# Mutational analysis of a minibinder against the zonadhesin VWFD domain

The target was the VWFD domain of mouse zonadhesin.

Target sequence: GECRISEDSQIVSFDDHSHPIQDTCTYILVKVCHPNTNMPFFMISAKTDINTNGKNKTFGVYQLYIDIFNFHITLQKDHLVLISLINDSIVTLPTTTHIPGVSVMTEDVYTIVTIKDEIQVKFESNNFLDVKIPASSNGKVCGVCGNFNGEEEDELMTPSGELAEDEQEFMNSWKDKSMDPNCQ

Starting binder sequence: LTKEEVIAALRRYADRLFRNGMTPDDVNASLRVMAQQLYDEFGGVTDAEKAEVARVRGEIVAELRRIKAAQ

Predicted structure:
């Protein structure tokens, strides 16, 4: 499955539903919501900002946050990749820290992060975002990118397990309050 | 991998999951899986240390239950 950002500032879900970005907030794109024995627990959040590429009032993904194992990965402008251990005393910026099963590479204008050869993130700040997950993730993930179960009825599912009444409620429900607590 | 690193990861994940709408029971279930994945992937944590991590996980989840009850 593939979740991406379109040219008109919409997040296109794993099930091909479009969700407009309406604020300069951080949103949970996809996380494991039903952990299993064969899928690493991961969480991907996108920090959005006003896209200054021209005259339009569009939004882009400025930074991407990936939590995997005990590591926090930040993808930034100009191929900068910051990797830190999640603890009270250690933040290593910038770093060449190696994470088992995780590769980070640069290809042309893109930064590419691969997890266990199954999950791939391709990113260029403000211009491109593509997240690919395996078919085995069907029904195990949630977020703005959806649950990848092929059903249209649950595309507006919120973290509480209730359906949002509209797109604004849906997007607001997936704001990453831990990474962006002032964005309500 | 140290006991302290596992605990720090569990605290961060608990905060992220709970603040973003997950119930304390579901947080607990997720933290158990996350701890096991860390043990399997990295090693270096003794059985005695894993038991201490489990006790700390219980304390974290108990705090989340208190916070939720106050809402």

All structures and effects described here were predicted computationally, and none was measured in an experiment.

## 1. L17G/G21N

Binder L17, in helix 1, lay against target K31 and F41, while the loop residue G21 grazed target P159. Predicted binding was reduced relative to the starting sequence. G17 made no stable contact, N21 stayed peripheral, and binder Y13 lost its hydrogen bond to the target F69 backbone. Glycine probably removed useful packing and loosened the helix, although the mutations were not tested separately.

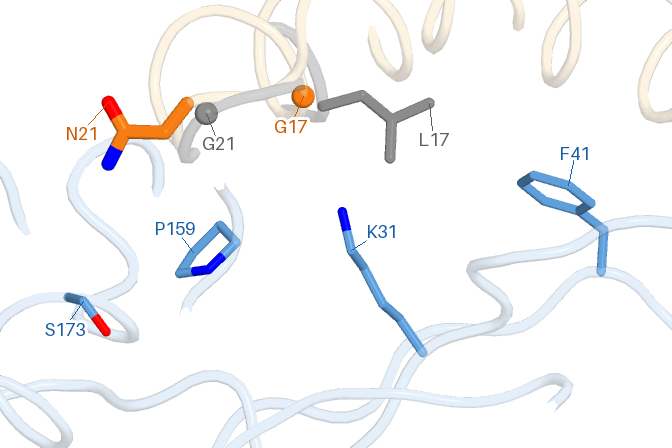
L17G/G21N near target K31, F41, P159 and S173, with old side chains in gray, new ones in orange and target residues in blue. Throughout, dashed lines are the polar contacts of just the one model drawn; the text goes by what most predictions agree on, which may be fewer bonds.

## 2. Y13K/R16Y

In helix 1, binder Y13 contacted target F41, D67 and I86, while R16 formed salt bridges with target D67 and D176 and hydrogen bonds with S45 and S178. Replacing both was computed to be strongly unfavorable. No reliable binding mode emerged, plausibly because aromatic packing and charge pairing were disrupted together.

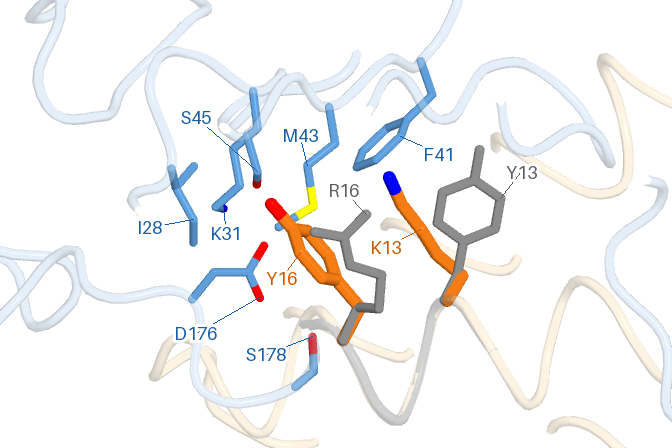
Y13K/R16Y superimposed on the parent pose, with target residues including F41, M43, S45 and D176.

## 3. Y13H/R19P

Besides its side-chain packing, binder Y13 hydrogen-bonded to the target F69 backbone; R19, further along helix 1, rested on target S178. The double mutant had lower predicted affinity. H13 retained only target F41, and P19 touched target K177 and S178. Histidine may have been too short to replace tyrosine, and proline may have distorted the helix.

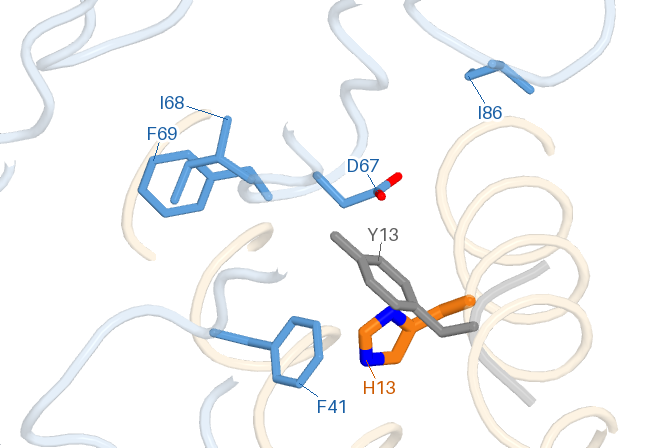
Y13H beside target F41, D67, I68, F69 and I86.

## 4. A8V/R16N

Binder A8, in helix 1, touched target N87, and R16 reached the target carboxylates of D67 and D176. Predicted binding was greatly reduced, and the complex could not be modelled with confidence. A short, neutral asparagine would be unable to reproduce the salt bridges, though an effect of A8V was not excluded.

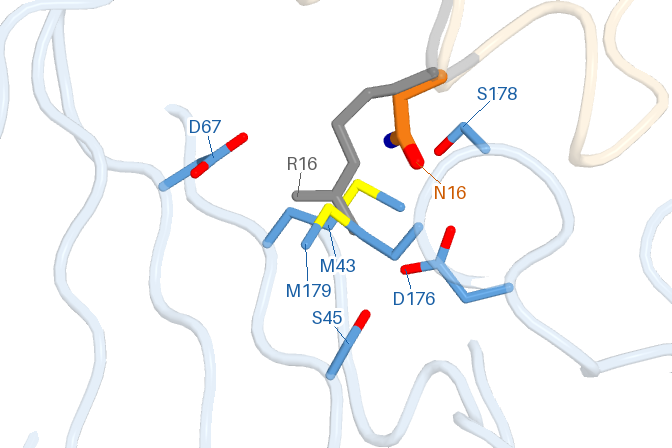
R16N overlaid on the parent pose, among target M43, S45, D67, D176, S178 and M179.

## 5. N20R

Binder N20, at the end of helix 1, sat against target I28 and hydrogen-bonded to target D176 and the K177 backbone. This single mutation was predicted to be very harmful. Without a dependable pose, new contacts could not be assigned. The site probably suited a compact amide and could not accommodate arginine, despite the nearby negative charge.

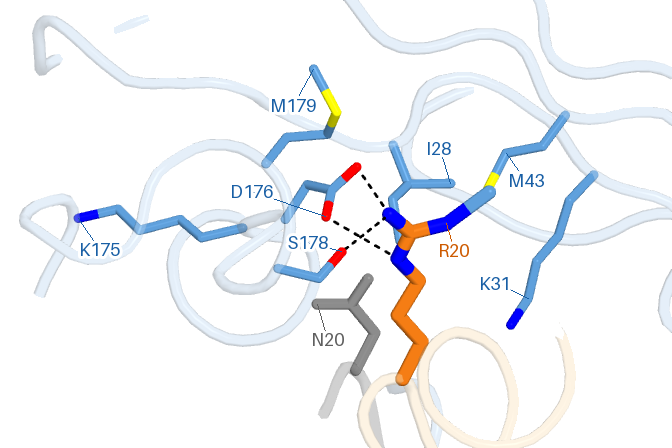
N20R with surrounding target residues, including I28, K31, K175 and D176.

## 6. R16H/R19W

Binder R16 paired with target D67 and D176, and both R16 and R19 contacted target S178. The combination was expected to reduce affinity. H16 kept contact with target M43 and hydrogen-bonded to D176 and S178 but formed no salt bridge, while W19 only brushed target K177. Binder N20 also lost its hydrogen bonds. Histidine thus appeared to be at best a partial substitute for arginine.

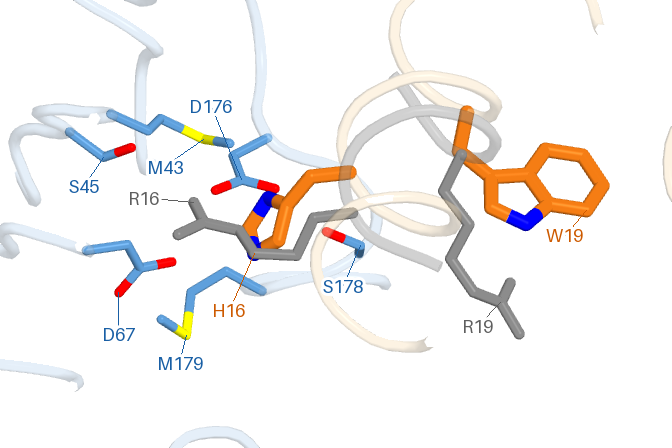
R16H/R19W near target M43, S45, D67, D176, S178 and M179.

## 7. R12Y

Binder R12, in helix 1, formed a salt bridge with target D67 and lay against I86. Tyrosine improved predicted binding, and this variant became the parent sequence. Y12 hydrogen-bonded to target D67 and packed against both D67 and I86, while binder N20 gained a hydrogen bond to target S178. The ring likely covered the nonpolar surface better, with its hydroxyl preserving a polar link to the aspartate.

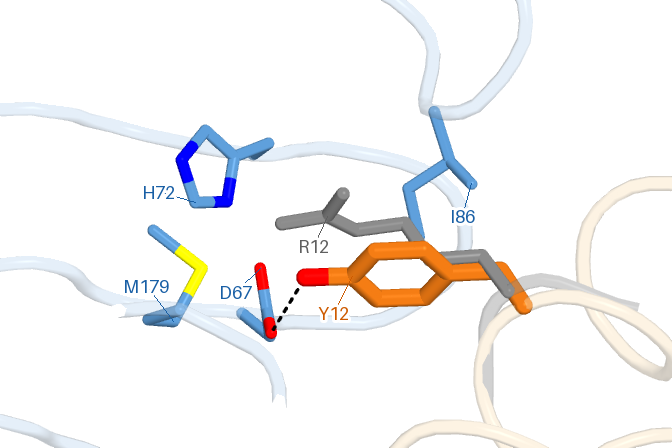
R12Y beside target D67, H72, I86 and M179.

## 8. A9N/R16Y

In helix 1 of the new parent sequence, A9 touched target N70, and R16 still bridged target D67 and D176. Predicted affinity was much lower for the variant, which had no well-defined placement on the target. Loss of the arginine charge was a reasonable explanation, but the contribution of A9N remained unknown.

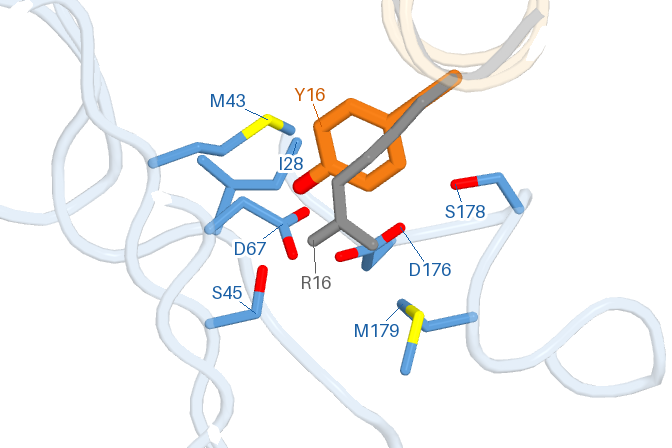
R16Y placed on the parent pose, with target residues including M43, S45, D67 and D176.

## 9. Y13E/L38F

Binder Y13 contacted target D67, I86 and the F69 backbone, while L38, in helix 2, lay against target F69 and N70. The pair was computed to be highly unfavorable and gave no trustworthy model of the complex. Glutamate may have been repelled by target D67, and the bulkier phenylalanine may have crowded target F69.

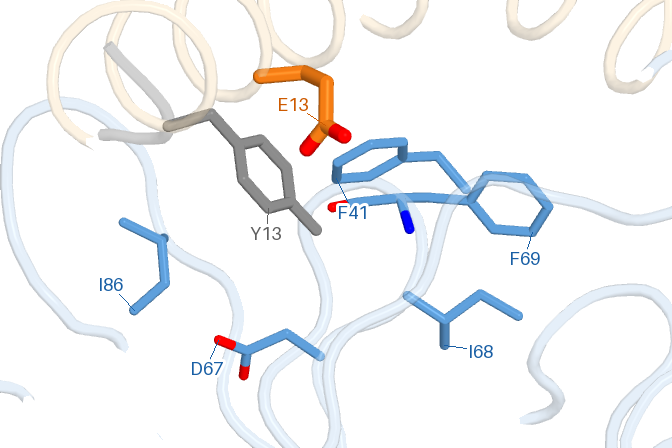
Y13E with target F41, D67, I68, F69 and I86.

## 10. D15A

Binder D15, in helix 1, made only marginal contact with target S178. Predicted binding was essentially unchanged, and the parent sequence was kept. A15 had no persistent target contact, and binder N20 lost its hydrogen bond to target S178, suggesting that neither this bond nor the aspartate contributed much.

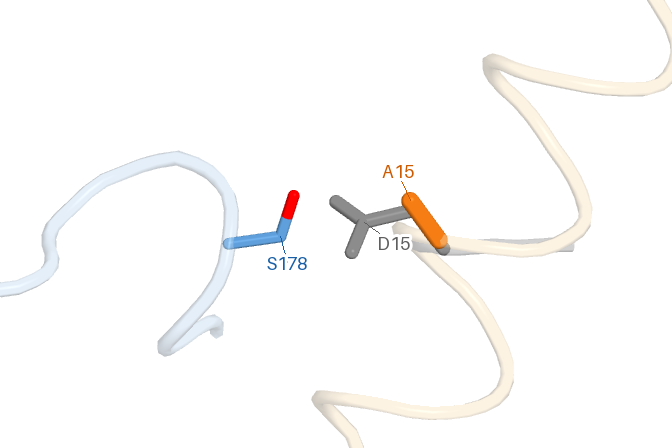
D15A next to target S178.

## 11. R16Y/G21V

Binder R16 lay across target M43 and engaged D67 and D176, while G21, in the loop, skimmed target P159 and S160. These mutations were expected to reduce affinity sharply. Y16 kept contact with target M43 and hydrogen-bonded to D176 and, through its backbone, to K31; V21 touched target S160. The salt bridges were absent, however, and binder N20 lost its contacts with target I28 and D176. The new interactions apparently could not compensate.

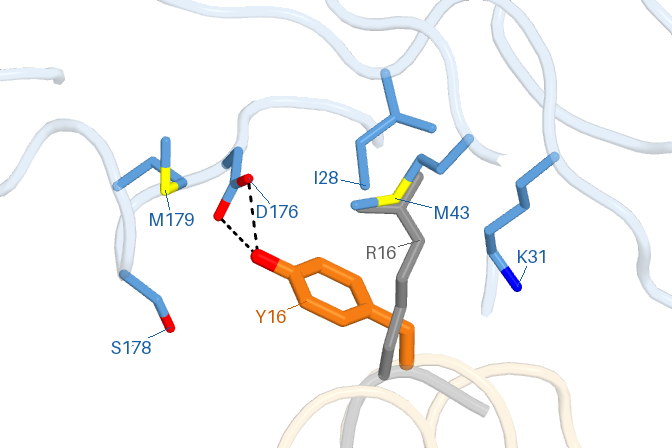
R16Y with the parent binder superimposed on the new pose, near target I28, K31, M43, D176, S178 and M179.

## 12. L1Y/Y12W

The binder's N-terminal L1 scarcely reached target N70, whereas Y12 hydrogen-bonded to target D67 and packed against I86. The change was predicted to be harmful. Y1 gained a hydrogen bond to target N70, but binder A9 and L38 lost contact with that residue. W12 preserved the packing without the D67 hydrogen bond. Either the missing hydroxyl or the rearrangement around N70 could have been responsible.

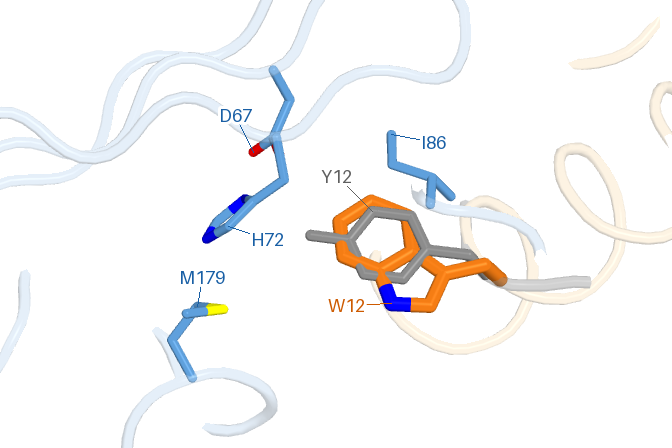
Y12W beside target D67, H72, I86 and M179.

## 13. M34I/Q37N

In helix 2, binder M34 rested on target F41, while Q37 touched target P40 and hydrogen-bonded to the backbone of M39 and F41. Predicted affinity was higher, and both mutations entered the parent sequence. I34 still contacted target F41, and N37 kept the F41 backbone bond while packing against P40 and F69. Elsewhere, binder Y12 gained a hydrogen bond to target H72, and binder L17 and M22 contacted target F41 and K31, respectively. The shorter side chains may together have allowed a closer fit.

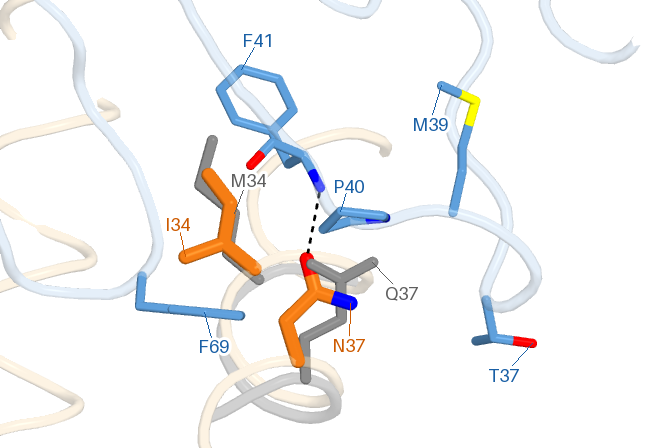
M34I/Q37N near target T37, M39, P40, F41 and F69.

## 14. D26L/F42L

Both sites lay in helix 2, where binder D26 grazed target P159 and F42 met target F69, F71 and P100. Predicted binding was reduced. L26 only brushed target C33, and L42 retained P100 but lost the target phenylalanines. Weaker aromatic packing was the likely cause, although D26L may also have contributed.

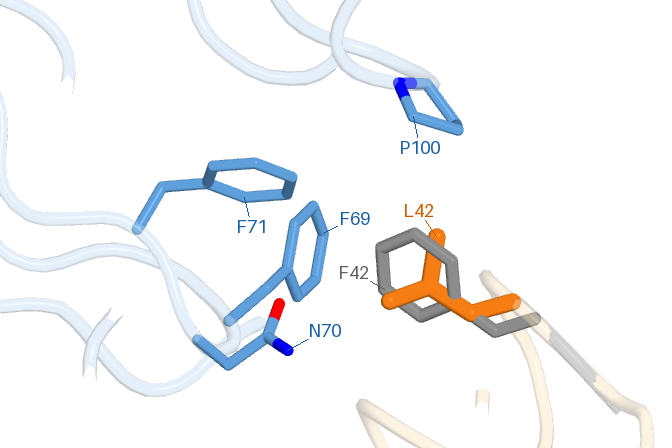
F42L with target F69, N70, F71 and P100.

## 15. L1V/M22D

Binder L1 lay at the fringe of target N70, and M22, in the loop after helix 1, leaned on target K31. The pair was computed to be favorable and was carried forward. V1 remained peripheral, D22 formed a salt bridge with target K31, and binder N37 lost contact with target P40. The new charge pair offered the most plausible explanation, but M22D was not tested alone.

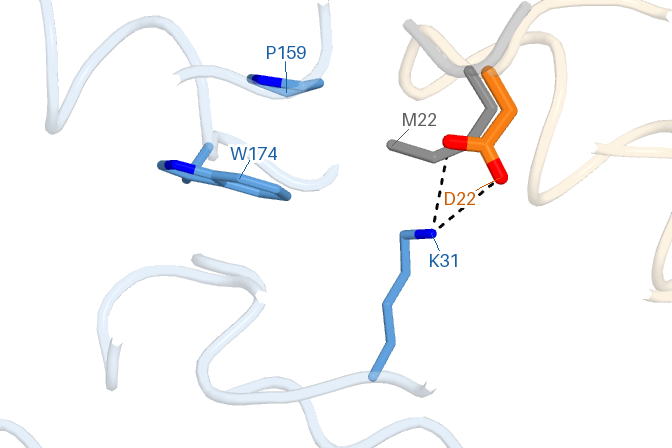
M22D near target K31, P159 and W174.

## 16. A8M

Binder A8, in helix 1, contacted target N87. Methionine was predicted to be harmless but offered no clear gain, so the parent sequence was retained. M8 extended to target D88 as well as N87, and binder A9 regained contact with target N70. Extra nonpolar bulk against this polar loop was probably of little value.

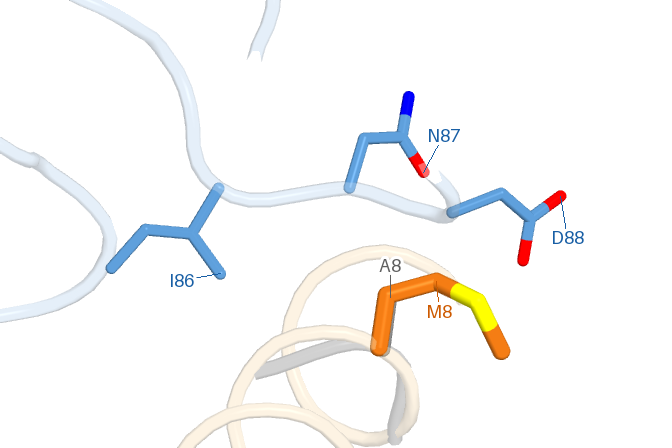
A8M beside target I86, N87 and D88.

## Final design and target preferences

The best design carried L1V/R12Y/M22D/M34I/Q37N. Its predicted binding was greatly improved over the starting sequence, and its interface was modelled with confidence.

Final binder sequence: VTKEEVIAALRYYADRLFRNGDTPDDVNASLRVIAQNLYDEFGGVTDAEKAEVARVRGEIVAELRRIKAAQ

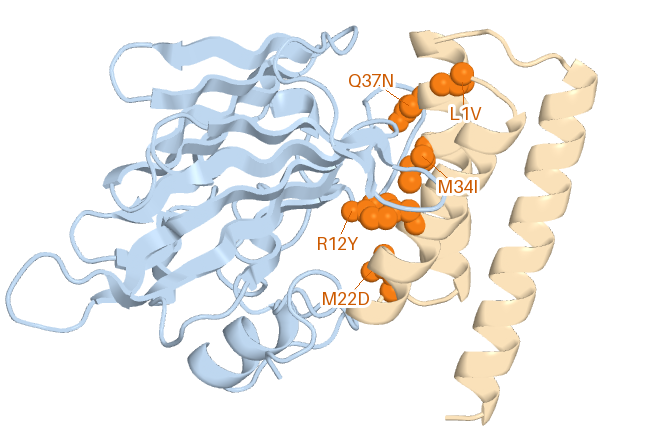
The final complex, with the target in pale blue, the binder in pale orange and side chains that differ from the start as orange spheres.

In helix 1, the predictions favored tyrosines at binder positions 12 and 13, combining packing against target I86 with hydrogen bonds to target D67 and H72 (Y12) and the I68 and F69 backbone (Y13). They also favored arginine at 16 to pair with target D67 and D176, a nonpolar side chain at 17 against target F41, and a compact amide at 20. In the following loop, an acidic residue at 22 complemented target K31. In helix 2, the preferred combination placed isoleucine at 34 and asparagine at 37 against target F41, and retained L38 and an aromatic residue at 42 around target F69.

The predictions disfavored arginine at binder position 20 and every variant that replaced Y13 or R16. Glycine at 17, proline at 19, tryptophan at 12 and leucine at 42 also appeared in unfavorable variants. Apart from N20R, all of these warnings came from paired mutations. Removing the charge at binder position 15 or adding methionine at 8 made little predicted difference.